Student: The target is an acylphosphatase from Planctomycetota: MSQSRYDIRFTGRVQGVGFRMTAQRVARDYTVAGWVRNEPDGSVRCVTEGETSELDRFVEAVQHAMAGNIQDTQIQRSTATGEFTEFSIRH

The starting nanobody, numbered sequentially along its chain, is: EVQLVESGGRLVRTGGSLRLSCAASGRTFSDYSMGWFRQAPGKEREVVAAISRFEDLTWHADFVKGRFTISRDNAKNTVYLQMNSLKPEDTAVYYCAAARLLYQRDSQYDYWGQGTQVTVSS

The two are predicted to dock like this:
Amino acid sequence: MSQSRYDIRFTGRVQGVGFRMTAQRVARDYTVAGWVRNEPDGSVRCVTEGETSELDRFVEAVQHAMAGNIQDTQIQRSTATGEFTEFSIRH
Amino acid sequence: EVQLVESGGRLVRTGGSLRLSCAASGRTFSDYSMGWFRQAPGKEREVVAAISRFEDLTWHADFVKGRFTISRDNAKNTVYLQMNSLKPEDTAVYYCAAARLLYQRDSQYDYWGQGTQVTVSS
């Protein structure tokens, strides 16, 4: 089973609305690890690793939970590094 | 690739109900999250509802919440839009679209149908 790395950029009304806490809460339901962070340009960046189908489920769950706030979701995909052991909030 | 064909659009009275269907052919339908969009004359195309390829996640725009319901039947390769309590402002061409994830902007959907006209009269 392949392990992937998603580098995700969420844009829209995504800062100051509990986005990072929501993403961390959602991550508990999936076998994914990584981090989520507010970016200076107003976006939220999420870097996360796991099996590809688990990553897709995680992203869709975040998109669903924050649907009123997300305008765009952009994902760059690569091979997992294995560096993460949990899903954390960064700033 | 996947090919999408909408059907079921017609003229209905205000307060009426209508069910739209979108039949998919080609590649595996179950690999796609699906959306319904609409476009009225002179307006930008807007998302109405979306449903995950994983079947348990649906999203509806605020302007249709409580009135419209998206659903899918993977055995029939079909996505549906049940429209209740129709209003004249719901008059539009309705489009079915497919993407790999649950997106809310038309630019993020890969495949599109030709549309079906819904007209709501007083």

Tutor: Every structure and binding effect we discuss is computed rather than measured.

Student: The first step changes the binder's R to F at position 100 and L to I at position 101. Is that an improvement over the starting sequence?

Tutor: No, it's a predicted step backward. Originally, R100 only grazes target E60, while L101 rests against target D56 and E60 on a helix. The variant has no reliable pose, and neither mutation can be blamed alone. The start remains the parent sequence.

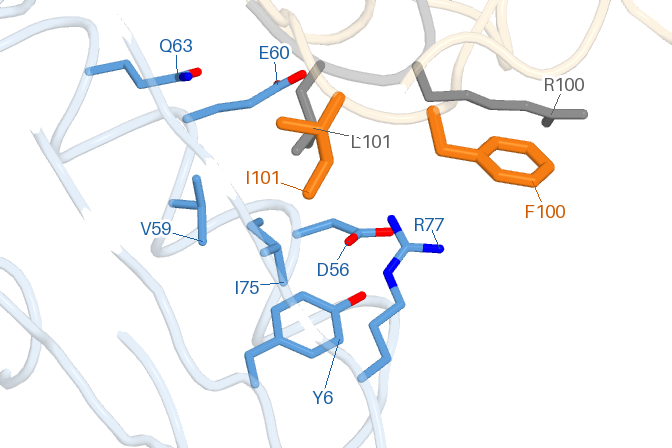
R to F at position 100 and L to I at position 101, with old side chains gray, new ones orange, and target residues including D56 and E60 blue. These views use one predicted model apiece and draw its polar contacts as dashes; the description keeps to bonds found in a majority of the models.

Student: Any binding benefit from R to Y at position 53 with T to V at position 58?

Tutor: None. It's a large predicted liability. In the parent sequence, R53 forms a salt bridge with target D56, and the T58 backbone hydrogen-bonds to target H64. Tyrosine cannot keep that salt bridge, which may matter, but the variant's placement is too uncertain to tell.

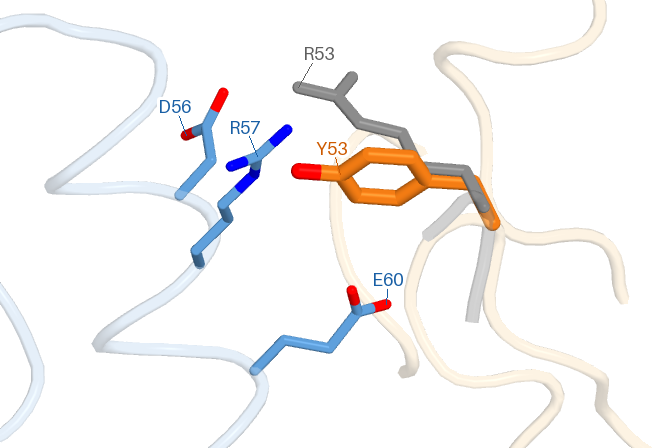
R to Y at position 53, with target D56, R57 and E60.

Student: Does binding get worse or better with Q to N at position 104?

Tutor: Most likely neither, by the prediction. Q104 lies against target A67, whereas the shorter asparagine hydrogen-bonds to the backbone of target Q71 and makes a backbone hydrogen bond with target D72. The trade appears even, so the parent sequence keeps glutamine.

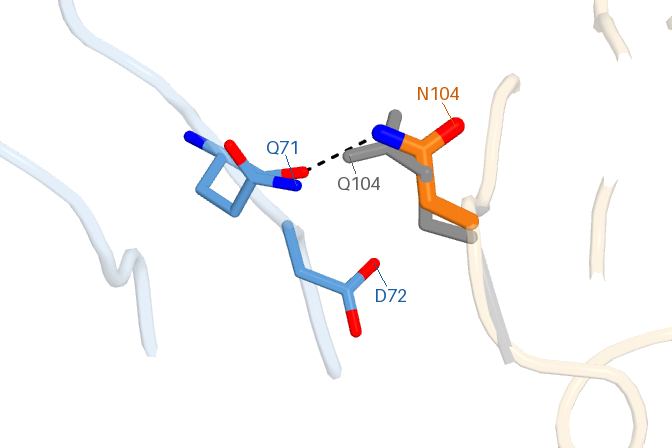
Q to N at position 104, with target Q71 and D72 and the old binder laid onto the new pose.

Student: Would F to Y at position 54 with Q to W at position 104 disrupt binding?

Tutor: Yes, predicted binding is disrupted. F54 sits against target D56 and R57, and Q104 against target A67. Both replacements are larger, so crowding is possible, but there is no dependable pose to show it.

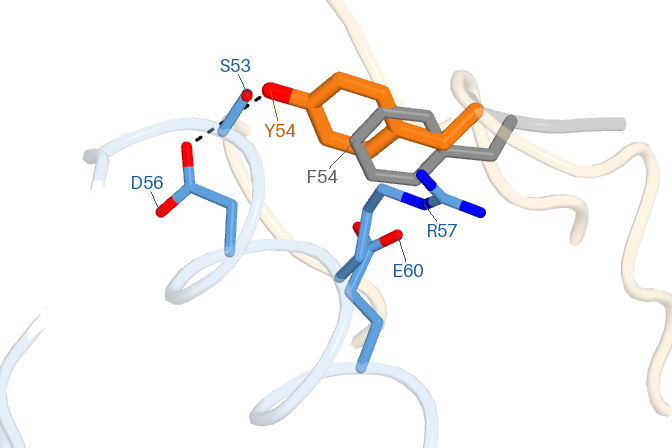
F to Y at position 54, with target D56, R57 and E60.

Student: Is S to N at position 33 with T to H at position 58 an improvement?

Tutor: No, it's predicted to be a long step backward. In the parent sequence, S33 hydrogen-bonds to target E60 and the T58 backbone to target H64. Bigger side chains may not fit so close to the helix, though the variant's contacts are unresolved.

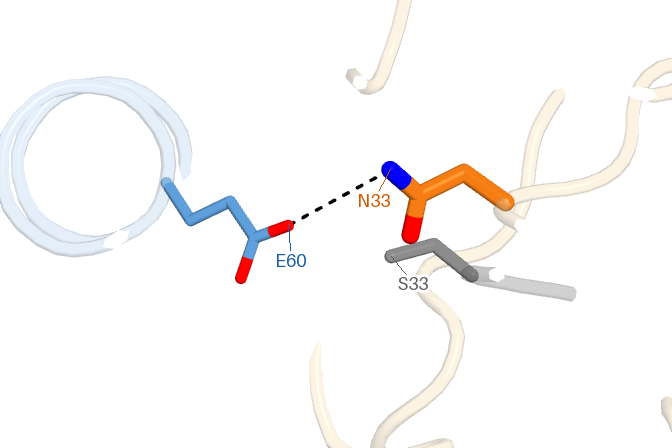
S to N at position 33, with target E60.

Student: Any benefit from R to V at position 100?

Tutor: Yes, a predicted benefit. Where arginine hardly reaches target E60, valine packs against target D56, and binder Q104 gains contact with target Q71. A compact, nonpolar side chain may let this loop, CDR3, settle more closely. V100 joins the parent sequence.

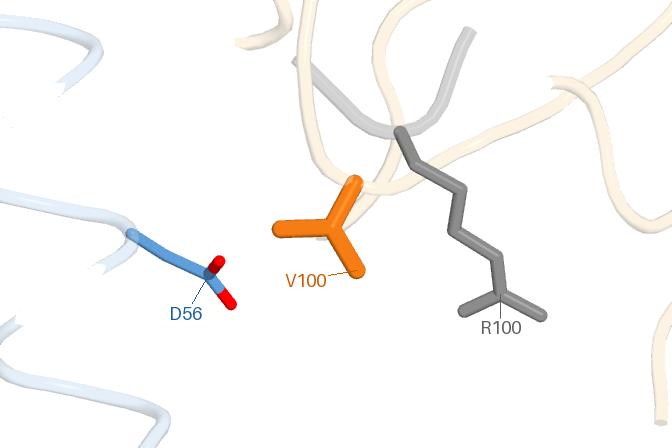
R to V at position 100, with target D56.

Student: Is binding worse or better with the binder's D to S at position 56 and Q to R at position 108?

Tutor: Much worse, the prediction says. The binder's D56 touches and hydrogen-bonds to target H64, while Q108 hydrogen-bonds to the backbone of target I75, on a strand. Serine may fall short, and arginine may repel target R77, but no trustworthy pose supports either idea.

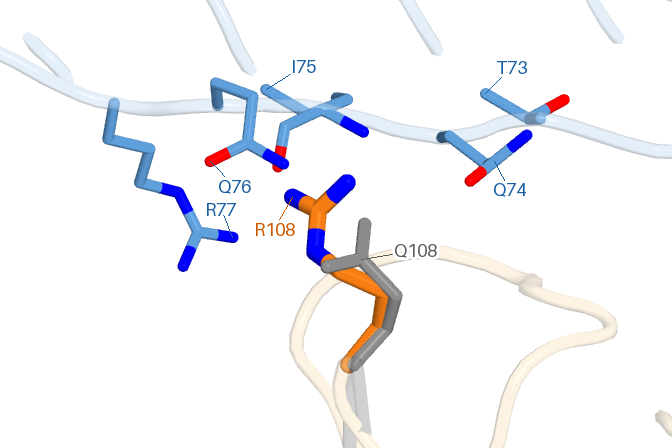
Q to R at position 108, laid onto the earlier pose, with target Q74, I75 and R77.

Student: Would L to Y at position 57 with Y to A at position 103 disrupt binding?

Tutor: Yes, severely in the prediction, with no clear pose left. L57 leans on target Q63, while Y103 packs against target I75 and hydrogen-bonds to target R77. Alanine lacks both the ring and the hydroxyl, a plausible cost, although this step cannot separate the mutations.

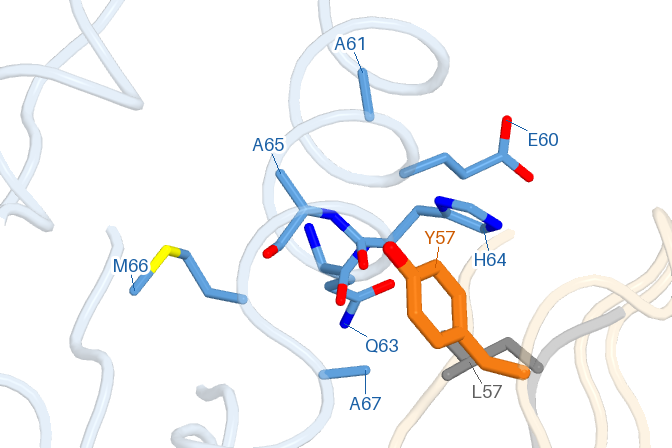
L to Y at position 57, laid onto the earlier pose, with target Q63, H64 and A67.

Student: Does F to L at position 54 with E to T at position 55 improve on the parent sequence?

Tutor: Yes, it's a predicted improvement, and both mutations carry forward. Position 54 only brushes target E60 before and after, and position 55 has no lasting contact either way. The contacts don't explain the gain.

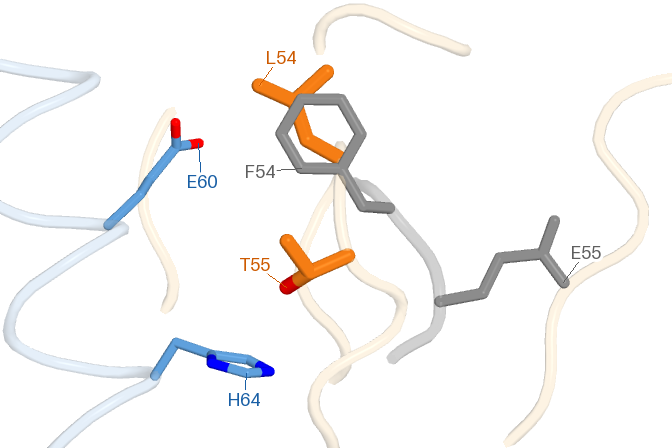
F to L at position 54 and E to T at position 55, with target E60 and H64.

Student: Any binding benefit from V to H at position 100?

Tutor: None. It's a major predicted liability. Histidine keeps valine's contact with target D56 and adds a hydrogen bond to it. Binder R53 switches its salt bridge from target E60 to D56, and binder L54 meets target D56 and R57. Perhaps the larger ring forces a poorer overall fit, since the added contacts alone don't explain the loss.

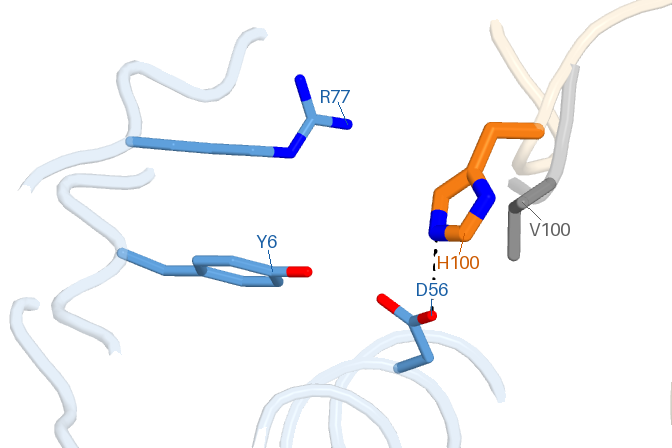
V to H at position 100, with target Y6, D56 and R77.

Student: Does binding get worse or better with L to Y at position 57 alone?

Tutor: Worse, most likely, as modelled. Leucine touches target Q63 and H64, while tyrosine touches Q63 and A67, and binder W59 gains a hydrogen bond to the backbone of target I70. Losing the H64 contact may outweigh those additions.

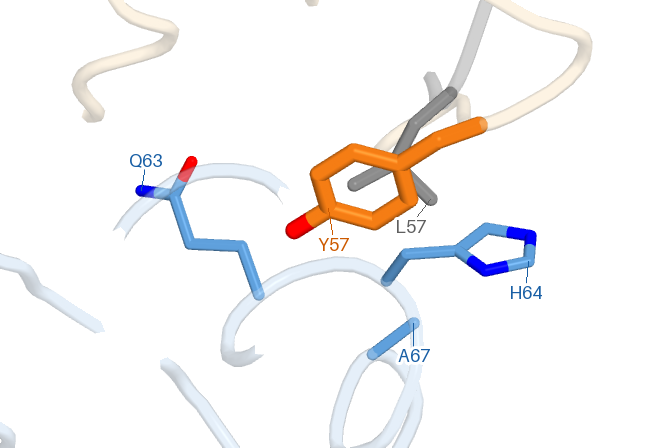
L to Y at position 57, with target Q63, H64 and A67.

Student: Would Q to R at position 104 disrupt binding?

Tutor: Yes, predicted binding is badly disrupted. Q104 now lies against target Q71 and D72 and hydrogen-bonds to the backbone of target T73. The arginine variant cannot be placed reliably. Since asparagine is tolerated earlier, this strand may suit a neutral amide better than a long, charged side chain.

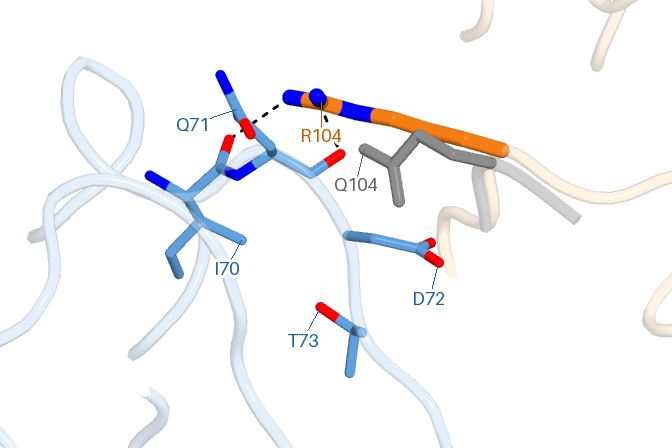
Q to R at position 104, with target Q71, D72 and T73.

Student: Is V to R at position 100 with Q to E at position 108 an improvement?

Tutor: No, it's a large predicted setback. Q108 only skims target Q74, I75 and R77, and glutamate gains a salt bridge with R77. But R100 loses valine's packing against target D56 and scarcely meets target R57, while binder R53 ends up near that same positive residue. Lost packing and repulsion may outweigh the new bridge.

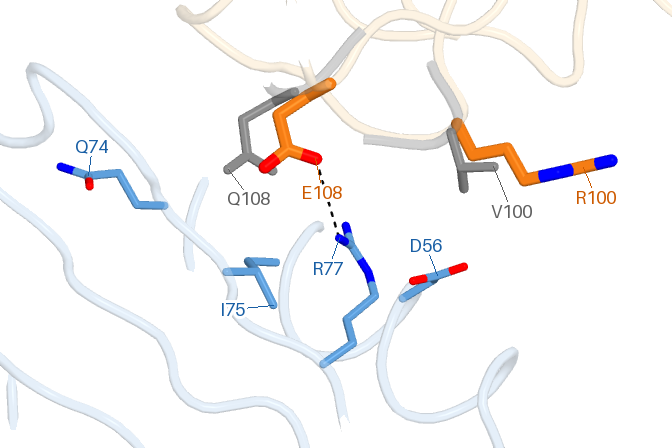
V to R at position 100 and Q to E at position 108, with target D56 and R77.

Student: Any benefit from V to N at position 100 with L to Y at position 101?

Tutor: None. The predicted cost is heavy. V100 rests on target D56, and L101 on target D56, V59 and E60. The variant finds no convincing pose. Added polarity, added bulk or both may spoil the fit against the helix.

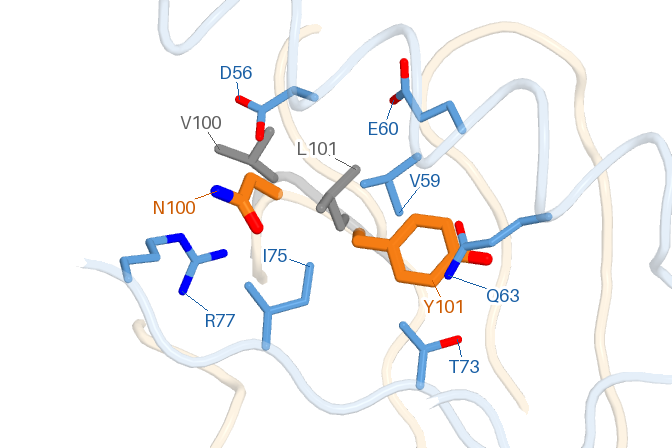
V to N at position 100 and L to Y at position 101, laid onto the earlier pose, with target D56, V59 and E60.

Student: Is binding worse or better with R to Y at position 53 and L to W at position 101?

Tutor: Far worse, as computed. Tyrosine gives up R53's salt bridge with target E60, and tryptophan may be too big for leucine's place beside target V59. With the new contacts uncertain, either could be responsible.

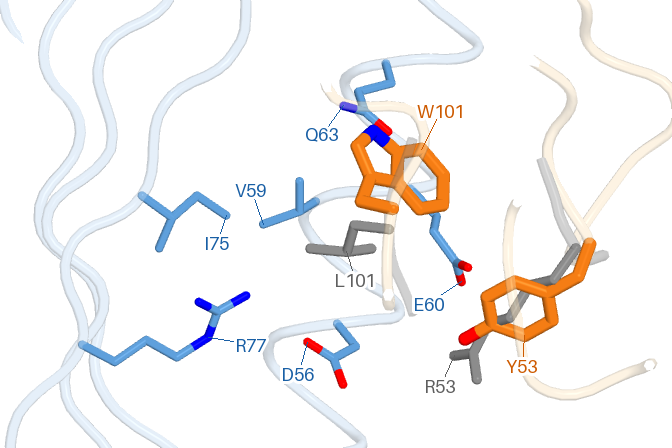
R to Y at position 53 and L to W at position 101, laid onto the earlier pose, with target V59 and E60.

Student: Would L to A at position 101 disrupt binding?

Tutor: Yes, predicted binding falls sharply, and no firm pose emerges. Alanine is probably too short to cover target D56, V59 and E60 as leucine does. This lone mutation gives the clearest sign that L101 matters.

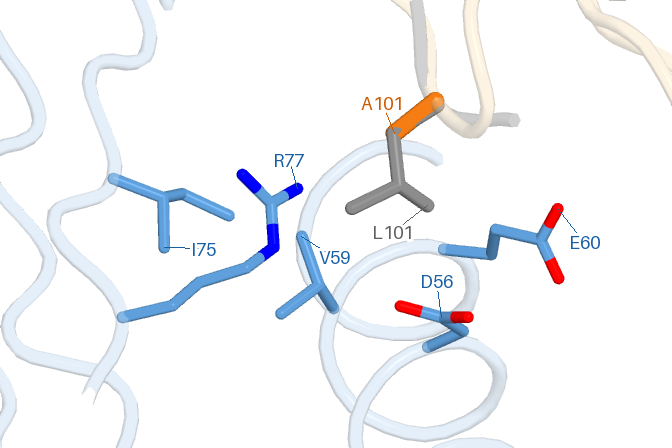
L to A at position 101, laid onto the earlier pose, with target D56, V59 and E60.

Student: Does L to K at position 54 with T to A at position 55 improve on the parent sequence?

Tutor: Yes, predicted binding improves, and both mutations are kept. L54 grazes target E60, while K54 holds no steady contact, and neither does T55 or A55. A positive charge might suit the acidic side chains on the target helix, but the contacts offer no explanation.

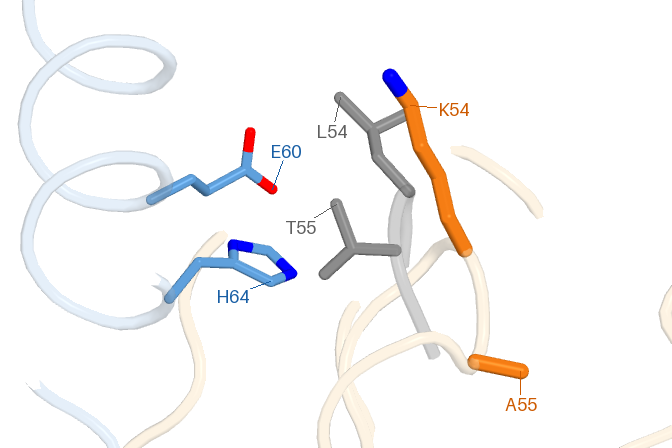
L to K at position 54 and T to A at position 55, with target E60 and H64.

Student: Any binding benefit from Y to W at position 103?

Tutor: None. It's a serious predicted liability. Y103 lies against target T73 and I75. The broader tryptophan ring may not fit that strand surface, though its placement is unclear.

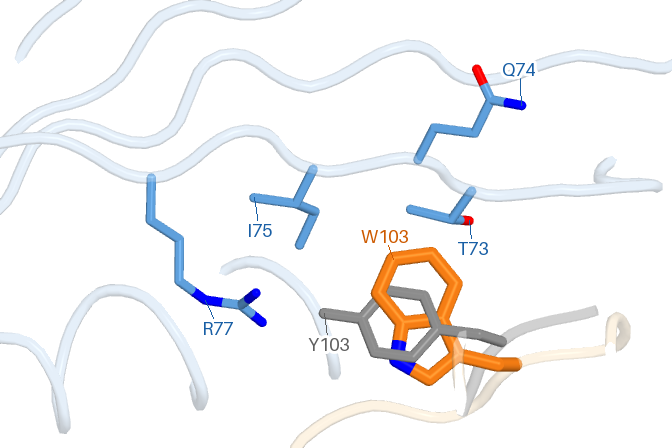
Y to W at position 103, with target T73, I75 and R77.

Student: Which design comes out best overall?

Tutor: The one carrying K54, A55 and V100: EVQLVESGGRLVRTGGSLRLSCAASGRTFSDYSMGWFRQAPGKEREVVAAISRKADLTWHADFVKGRFTISRDNAKNTVYLQMNSLKPEDTAVYYCAAAVLLYQRDSQYDYWGQGTQVTVSS

It is predicted to bind far better than the start, with moderate confidence in the modelled interface.

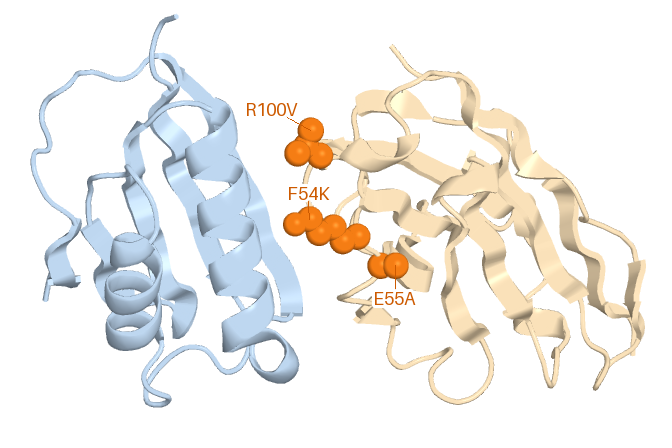
The final complex, with the target pale blue, the binder pale orange and side chains that differ from the start as orange spheres.

Student: What does this target want from a binder?

Tutor: The predictions favor a CDR3 spanning the target's helix and strand. On the helix, that means a compact valine at 100 against target D56, leucine at 101 against target D56, V59 and E60, and a backbone hydrogen bond from L102 to target Q63. On the strand, it means tyrosine at 103 against target T73 and I75, and a neutral amide at 104. Binder Q108 hydrogen-bonds to the strand's backbone and R105 pairs with target D72, though neither is tested alone.

In CDR2, they favor leucine at 57 against target Q63 and H64. They also retain R53 paired with target E60, and the binder's D56 with target H64, on the evidence of paired mutations only. Positions 54 and 55 have room for change, with lysine and alanine the best pair tried.

The predictions argue against histidine or arginine at 100, alanine at 101, tryptophan at 103, arginine at 104 and tyrosine at 57. They also caution against trading an existing fit for an extra hydrogen bond or salt bridge.